# Nanobody variants against spermidine N(1)-acetyltransferase

The target was spermidine N(1)-acetyltransferase from Alphaproteobacteria.

Target sequence: MTFTIRHAEPADAPALHAILTSPHVVLGTMRLRHMRLKNTEDRLAPDPNLVQLVAASDGEVSGFAELVLNTNVPRASHSAELNMVVTSERSQGKGVARALIGVLIRLCDGYYRIRRISLIVWVDNTRAIELYRALGFKEEGVMRDFVRTEEGYCDALQMARLSNH

Starting nanobody, numbered sequentially along its chain: QLQLVESGGGLVQPGGSLRLSCEASGFTFSILANGWYRQAPGKQRELVAFILGEANINYADSVKGRFTISRDNAKNTVYLQMNSLRPEDTAIYYCAALAFHEGTNREYWGKGTPVTVSS

Here is the predicted structure of the unmutated complex.
């Protein structure tokens, strides 16, 4: 399956909302299945501190990634947070997440001059952790009982990538 | 093949204005981001401004408040409005485009348009 990558647009909100409220995404993020479409619309409102990309296949949105910049925080302006990476269920395992993160890294290194990209991932999400390691992210620490689950609590892993600018 | 053609450069006095244009053609894929770079003699190429989507615009500190980047998607053209020009702005200005195409990130460059700011 081939796909394209572009900046997200407000019109993407219904398609993104369907992805964000799907079971596999709700279990892997802090998102709740009961989010309203308005919440997704608000996420996509233009914001100069957000870099939001969609992957699309034959006009259908198949993935989304969001990077949060700190351009107005002088001592942190060299850093960014990879806040969200999600794919549709049918597009899992097709390299969409890798491509979205790869484009974000290219933008950071070549255009935004970001030295540090950080992220948080659940410790049991071994597939995502392996992907991040392959993209140059290294572990920085475990945040204990970071998220509440139906079974109790789950630890999160902080990872970061440093650029060689 | 994506081609980027810059125009609008030239000789201008300090305090003057120029508007650079960069027209993109020969492509069947979406352009993710557009940027303007410049290179003065003996110096490294530096980013001047870039635009991603409609709201993500960034400027080098040396040009903030004087330069404005904009994009007209209907014409596949990106602009750099340069006001209050200084001798330090003298350089060759290059248009760049970033796209995701055929499974990889690709960066495309124009041939450049010279800008000279002098008395």
């Amino acid at each position: 399956m081939t796909f394209t990558i572009r900046h997200a647009e407000p019109a993407d909100a219904p398609a993104l909302h369907a992805i964000l409220t799907s079971p596999h995404v709700v279990l892997g993020t802090m998102r709740l299945r009961h989010m309203r479409l308005k919440n997704t619309e608000d996420r996509l409102a233009p914001d100069p501190n957000l870099v939001q990309l969609v992957a699309a296949s034959d006009g259908e949105v198949s993935g989304f990634a969001e990077l949060v910049l700190n351009t107005n925080v002088p001592r942190a302006s060299h850093s960014a947070e990879l806040n969200m990476v999600v794919t549709s269920e049918r597009s899992q395992g097709k390299g969409v997440a890798r491509a979205l993160i790869g484009v974000l890294i290219r933008l950071c290194d070549g255009y935004y001059r970001i030295r540090r990209i950080s992220l948080i991932v659940w410790v049991d999400n071994t597939r995502a952790i392996e992907l991040y390691r392959a993209l140059g992210f290294k572990e920085e620490g475990v945040m204990r009982d970071f998220v509440r689950t139906e079974e109790g609590y789950c630890d999160a892993l902080q990872m970061a990538r440093l650029s060689n600018h | 093949q994506l081609q980027l053609v810059e125009s609008g450069g030239g000789l201008v006095q300090p305090g003057g204005s120029l508007r650079l244009s960069c027209e993109a053609s020969g492509f069947t894929f979406s352009i993710l981001a557009n940027g303007w770079y410049r290179q003065a003699p003996g110096k490294q190429r530096e980013l001047v401004a870039f635009i991603l989507g409609e709201a993500n615009i960034n400027y080098a500190d040396s040009v903030k408040g004087r330069f404005t980047i904009s994009r007209d998607n209907a014409k596949n053209t990106v602009y750099l409005q340069m006001n209050s020009l200084r001798p330090e702005d003298t350089a060759i200005y290059y248009c760049a485009a970033l796209a995701f195409h055929e499974g990889t990130n690709r960066e495309y460059w124009g041939k450049g348009t010279p800008v000279t700011v002098s008395s």

Every structure and binding outcome described here came from computation rather than experimental measurement.

## Design 1: Phe50→Thr/Glu107→Phe

The starting nanobody served as the first template, the best design so far. Its Phe50, in CDR2, lay against target Tyr111 and Tyr112, while its Glu107, in CDR3, formed a salt bridge with target Arg106. With threonine and phenylalanine in their places, predicted binding was far weaker, and the template was kept. No reliable pose emerged. Lost aromatic packing or charge pairing may have contributed, but the effects could not be separated.

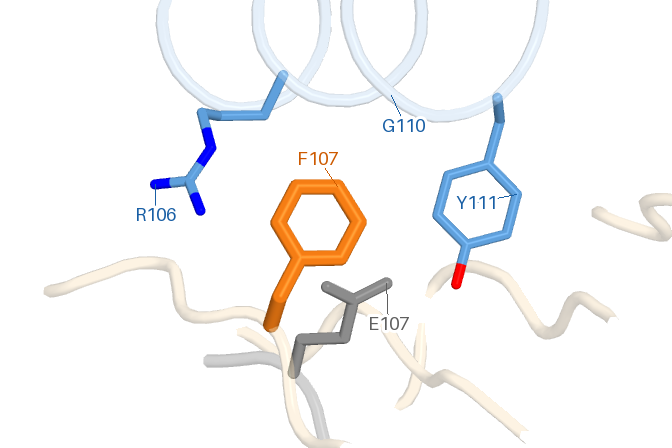
Glu107→Phe is shown with the old side chain in gray, the new one in orange, and target Arg106, Gly110 and Tyr111 in blue. In every panel, a dashed line is a polar contact in that particular model; only those that persist from model to model count as bonds in the text.

## Design 2: Ala33→Val/Leu52→Phe

Binder Ala33 in CDR1, which only grazed target Leu107, became valine, and Leu52 in CDR2, which rested on target His7, became phenylalanine. Predicted binding was stronger, making this the new template. Val33 packed against target Leu107 and Tyr111, and Phe52 reached target Val51, Leu53 and Leu107 as well as His7. Binder Ser30 gained a hydrogen bond to the backbone of target Ile5, a residue that binder Leu32 now also touched. Together, the larger side chains probably covered this hydrophobic surface more fully.

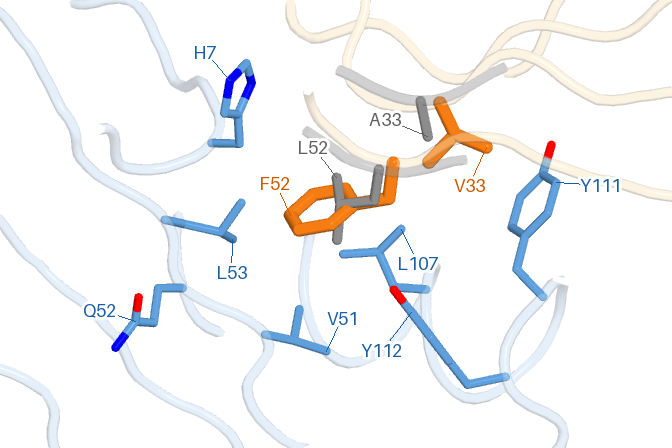
Ala33→Val and Leu52→Phe appear with target His7, Val51, Leu53, Leu107 and Tyr111.

## Design 3: Ser30→Arg/Phe100→Ser

Arginine replaced CDR1 Ser30, the hydrogen-bond partner of the target's Ile5 backbone, and serine replaced CDR3 Phe100, which covered target Phe3, Thr4, Ile5, Ala99 and Val103. The pair weakened predicted binding and was dropped. Arg30 touched target Thr4 but sat near the like charge of Arg6, while Ser100 only brushed target Thr4 and Ile5. Binder Leu32 and Tyr37 also lost packing. Charge repulsion and the missing ring were both plausible causes.

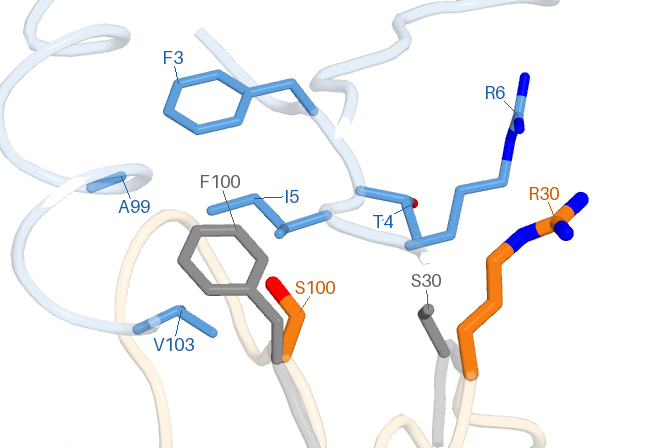
Ser30→Arg and Phe100→Ser are drawn with target Phe3, Thr4, Ile5, Arg6, Ala99 and Val103.

## Design 4: Phe100→Arg

Binder Phe100, lying across that same largely nonpolar patch, was changed alone to arginine. Predicted binding became far weaker, so phenylalanine stayed. Arg100 packed only on target Ile5 and Ala99, and hydrogen bonds vanished between binder Ser30 and target Ile5 and between binder Asn105 and target Arg106. A flexible, charged side chain was probably a poor substitute for a flat hydrophobic ring.

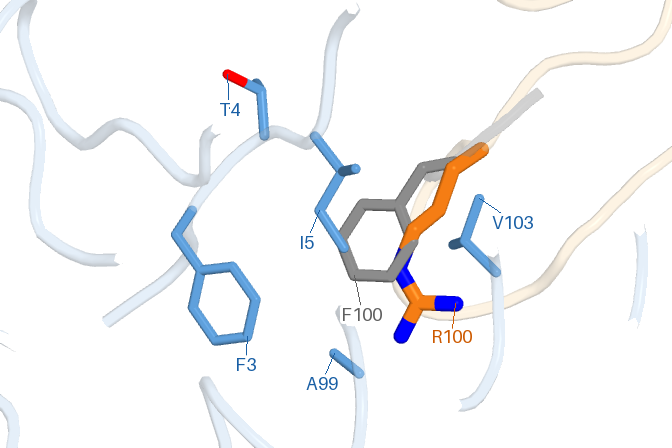
Phe100→Arg is shown beside target Phe3, Thr4, Ile5, Ala99 and Val103.

## Design 5: Val33→Trp/Ala97→Trp

Tryptophan replaced both binder Val33, which contacted target Leu107 and Tyr111, and CDR3 Ala97, which scarcely reached Tyr111. The result was far weaker predicted binding, and neither replacement was retained. Trp33 touched the same partners as valine, while Trp97 found no lasting contact. Framework Tyr37 lost its hydrogen bond to the target's Gly110 backbone and its packing on Tyr111, and binder Ser30 lost its bond too. The added bulk may have disturbed the surrounding fit.

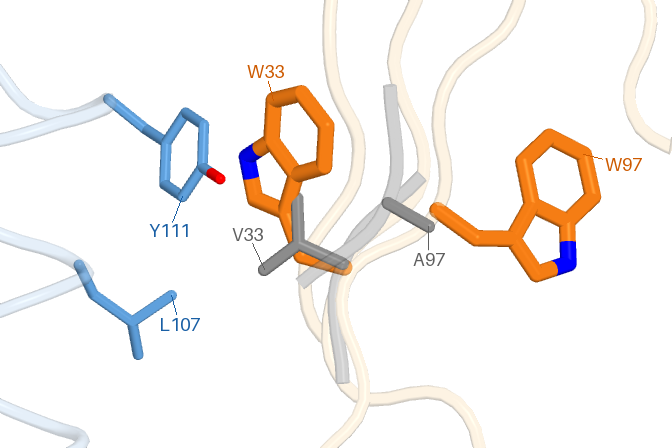
Val33→Trp and Ala97→Trp appear with target Leu107 and Tyr111.

## Design 6: Glu107→Gln

Binder Glu107, salt-bridged to target Arg106 and hydrogen-bonded to target Tyr111, became neutral glutamine. Predicted binding was about the same, and the template stood. Gln107 bonded to and packed against Tyr111, but the salt bridge disappeared, as did binder Tyr37's packing on that tyrosine. The charge pair apparently added little, as often happens where water competes for charged groups.

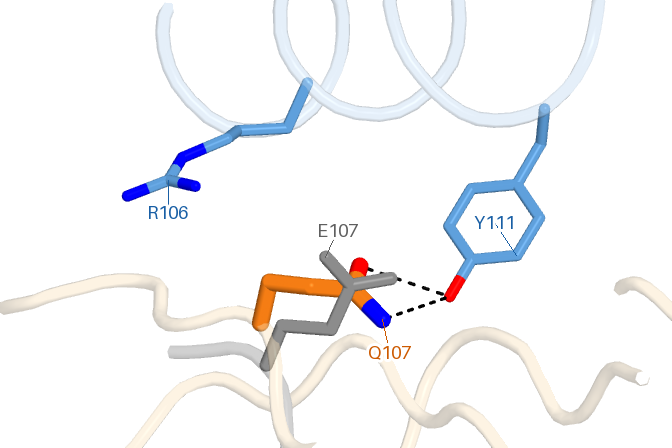
Glu107→Gln is drawn with target Arg106 and Tyr111.

## Design 7: Leu32→Ile

In CDR1, Leu32 touched target Ile5, Arg6 and Val103. Exchanging it for isoleucine strengthened predicted binding, and this design became the template. Ile32 kept target Ile5 and Val103 and traded Arg6 for Leu107. Branching nearer the backbone probably suited this hydrophobic surface, enough to outweigh the loss of binder Ser30's hydrogen bond and of binder Phe100's contact with target Thr4.

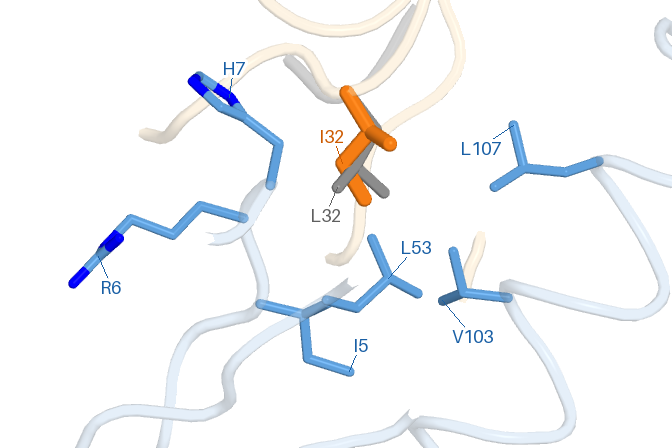
Leu32→Ile is shown among target Ile5, Arg6, His7, Leu53, Val103 and Leu107.

## Design 8: Phe52→Arg/Ala96→Ile

Binder Phe52, set against target His7, Val51, Leu53 and Leu107, became arginine, while CDR3 Ala96, in marginal contact with target Tyr111, became isoleucine. Far weaker predicted binding followed, and both replacements were discarded. The nanobody could not be placed with confidence, leaving its new contacts unknown. A charge on a hydrophobic patch or crowding around position 96 could have been responsible.

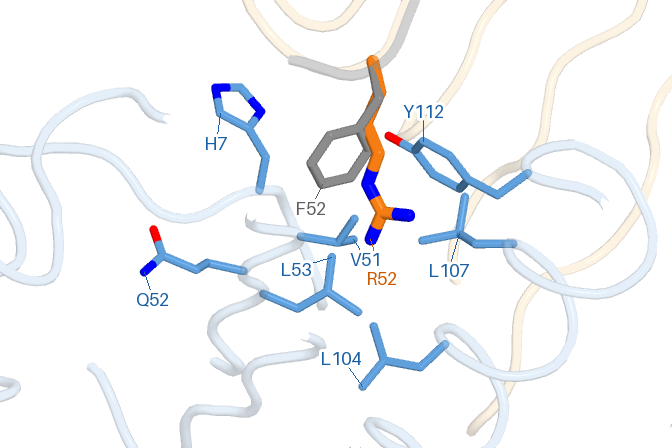
Phe52→Arg, laid onto the earlier design's pose, appears with target His7, Val51, Leu53 and Leu107.

## Design 9: Ile32→Trp/Ala96→Tyr

Tryptophan took the place of binder Ile32, which lay on target Ile5, Val103 and Leu107, and tyrosine replaced binder Ala96, which just skimmed target Tyr111. Predicted binding was far weaker, leaving the template unchanged. The model gave no dependable pose. One or both rings may have been too large for the available space.

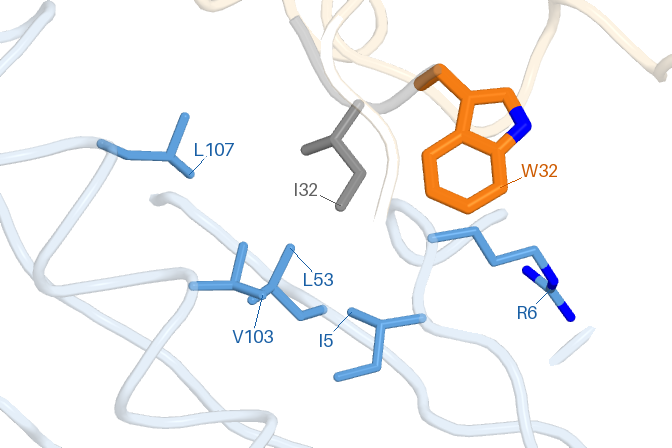
Ile32→Trp is drawn with target Ile5, Arg6, Leu53, Val103 and Leu107.

## Design 10: Phe50→Ile

Binder Phe50, packed against target Tyr111 and Tyr112, was changed to isoleucine. This gave weaker predicted binding and was not carried forward. Ile50 still touched both tyrosines, and the backbone of binder Leu98 gained a hydrogen bond to Tyr111. However, binder Asn56 and Glu107 lost their bonds to Tyr112 and Tyr111, respectively, and binder Phe52 lost contact with target Leu107. A flat ring probably seated the tyrosines better than a branched chain did.

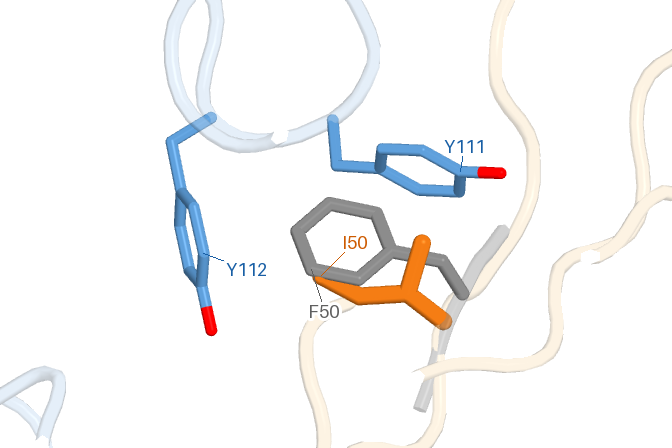
Phe50→Ile is shown beside target Tyr111 and Tyr112.

## Design 11: Phe29→Ser

Serine replaced CDR1 Phe29, which had no persistent contact with the target. Predicted binding came out stronger, and the design became the template. Ser29 made no steady contact either. Binder Phe100 regained target Thr4, while binder Asn56 lost its bond to target Tyr112 and binder Glu107 lost its salt bridge with target Arg106. These contacts did not explain the gain, though a change in loop shape was possible.

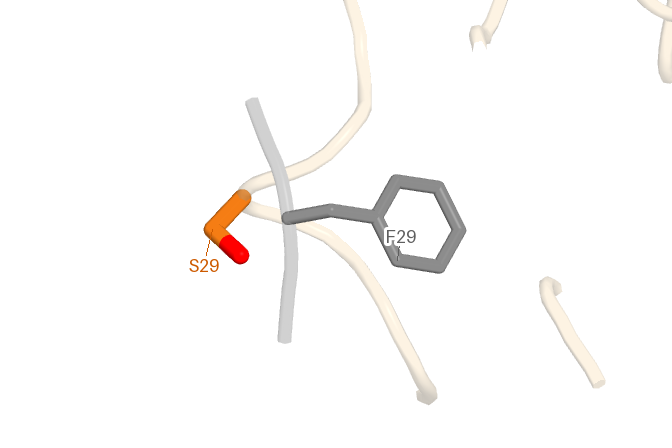
Phe29→Ser appears alone, with no target residue close enough to be drawn.

## Design 12: Phe50→Tyr

Changing binder Phe50 to tyrosine added a hydroxyl to the ring that met target Tyr111 and Tyr112. Predicted binding was far weaker, so Phe50 remained. Tyr50 kept both partners, while target Val103 lost contact with binder Phe100 and gained it with binder Asn105. Those shifts hardly explained so large an effect. The hydroxyl may have been buried without a hydrogen-bond partner.

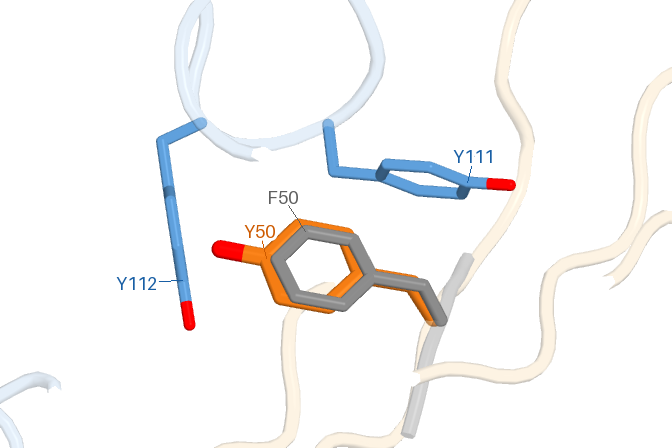
Phe50→Tyr is drawn with target Tyr111 and Tyr112.

## Design 13: Phe100→Leu

Leucine replaced binder Phe100, which spanned target Phe3, Thr4, Ile5, Ala99 and Val103. The replacement greatly weakened predicted binding and was set aside. Leu100 held target Phe3, Thr4 and Ile5 but missed Ala99 and Val103 on the helix. Binder Asn56 and Asn105 gained contacts, while binder Glu107 lost target Tyr111. Hydrophobicity alone seemed insufficient without the ring's reach from strand to helix.

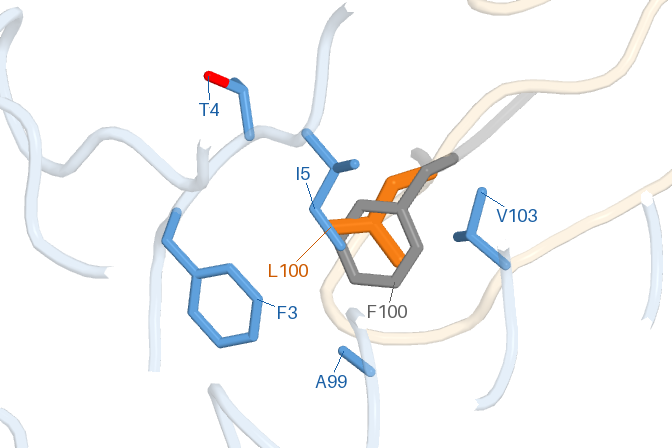
Phe100→Leu appears among target Phe3, Thr4, Ile5, Ala99 and Val103.

## Design 14: Glu107→Asp

Binder Glu107, which in this template packed against and hydrogen-bonded to target Tyr111, was shortened to aspartate. Predicted binding hardly changed, and glutamate was kept. Asp107 gave up Tyr111 and formed a salt bridge with target Arg106, suggesting that the two arrangements were of similar value.

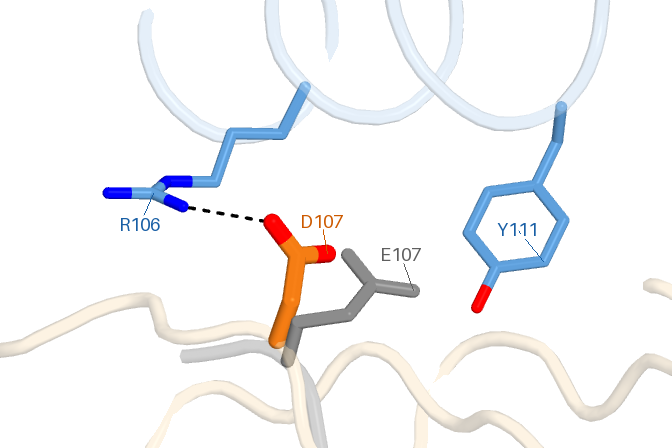
Glu107→Asp is shown with target Arg106 and Tyr111.

## Design 15: Asn105→Ser

In CDR3, Asn105 leaned on target Arg106 and hydrogen-bonded to it. Substituting serine left predicted binding essentially unchanged, so the template stayed. Ser105 bonded to Arg106 through both its side chain and its backbone, which probably made up for the lost packing.

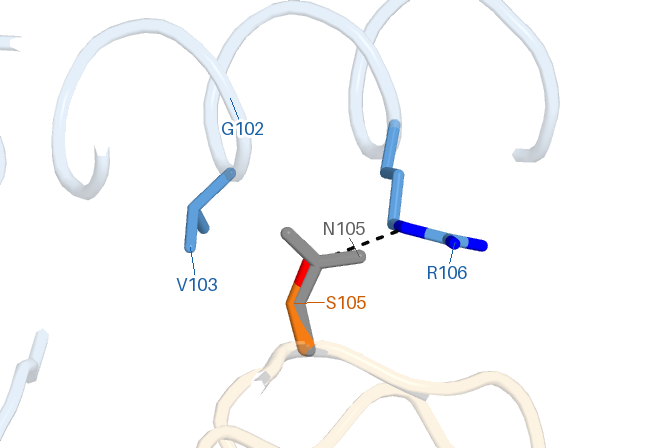
Asn105→Ser is drawn beside target Gly102, Val103 and Arg106.

## Design 16: Phe50→Trp/Gly53→Thr

Both replacements fell in CDR2: tryptophan for Phe50, the partner of target Tyr111 and Tyr112, and threonine for Gly53, which lightly touched target His7. Binding was predicted to be weaker, and neither was adopted. Trp50 kept both tyrosines, Thr53 packed on His7, and binder Asn56 bonded to Tyr112. Yet binder Val33 and Phe52 lost target Leu107, and binder Tyr37 lost its bond to target Gly110. Extra volume at either position may have pushed these neighbors away.

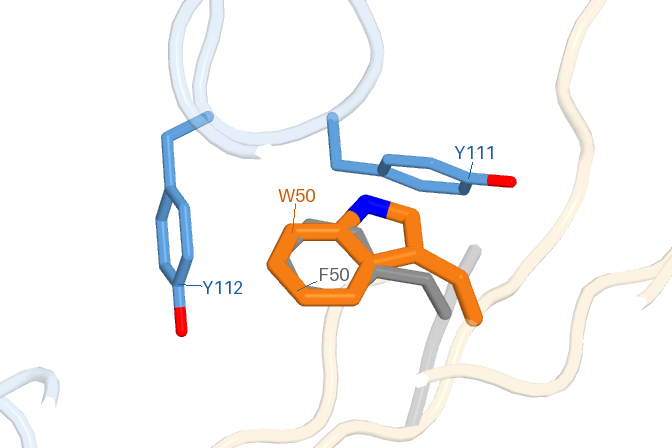
Phe50→Trp appears with target Tyr111 and Tyr112.

## Design 17: Leu98→Glu

Glutamate replaced CDR3 Leu98, which rested on target Arg106 and Leu107. Predicted binding weakened, and leucine was retained. Glu98 kept both partners, reached target Tyr111 and formed a salt bridge with Arg106. Binder Asn56 and Asn105 gained contacts, although Asn105 lost its bond to Arg106. Stripping water from a carboxylate beside a hydrophobic surface probably cost more than the new interactions returned.

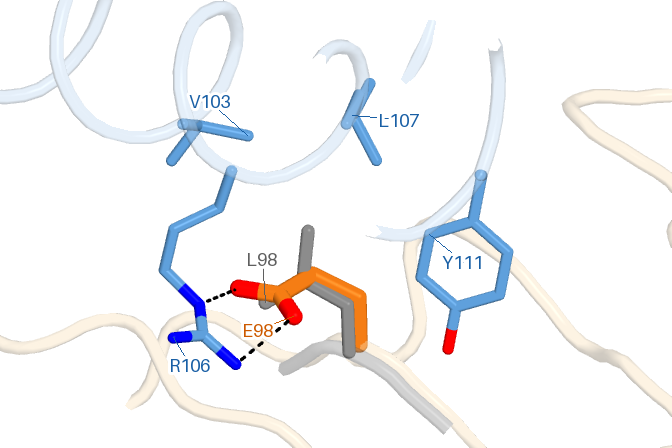
Leu98→Glu is shown with target Val103, Arg106, Leu107 and Tyr111.

## The final design and what the target favored

Design 11 ranked best overall. It carried Phe29→Ser/Leu32→Ile/Ala33→Val/Leu52→Phe, and its predicted binding was far stronger than the starting nanobody's, with a confidently modelled interface.

Final sequence: QLQLVESGGGLVQPGGSLRLSCEASGFTSSIIVNGWYRQAPGKQRELVAFIFGEANINYADSVKGRFTISRDNAKNTVYLQMNSLRPEDTAIYYCAALAFHEGTNREYWGKGTPVTVSS

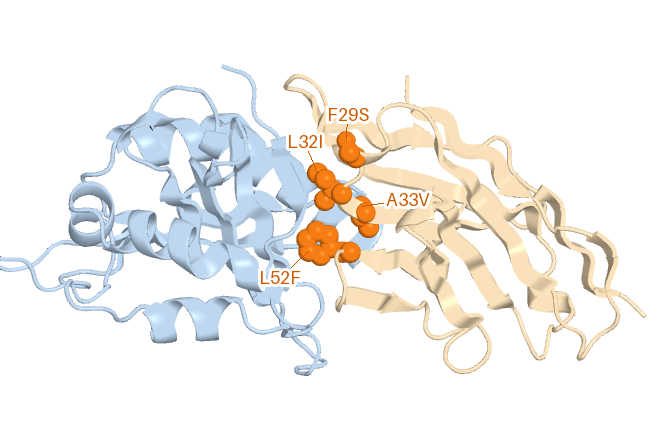
The whole final complex is shown with the target in pale blue, the binder in pale orange, and side chains that differ from the start as orange spheres.

The predictions favored a closely fitted hydrophobic face. Phenylalanine was preferred at binder position 100, bridging target Phe3, Thr4 and Ile5 to Ala99 and Val103, and at position 50, against target Tyr111 and Tyr112. Binder Ile32 suited target Ile5 and Val103, and binder Leu98 suited target Arg106 and Leu107. Binder Val33 and Phe52, favored as a pair, also met target Leu107. From the framework, Tyr37 bonded to the target's Gly110 backbone and Leu47 touched target Tyr111, though neither was varied.

Binder positions 105 and 107 tolerated similar polar side chains, and serine was favored over phenylalanine at 29 without steady target contact. The predictions argued against charge at 98 or 100, and against even conservative departures from phenylalanine at 50 or 100. Designs with arginine at 52 or bulky residues at 32, 33, 96 or 97 also fared poorly, although that evidence came only from paired replacements.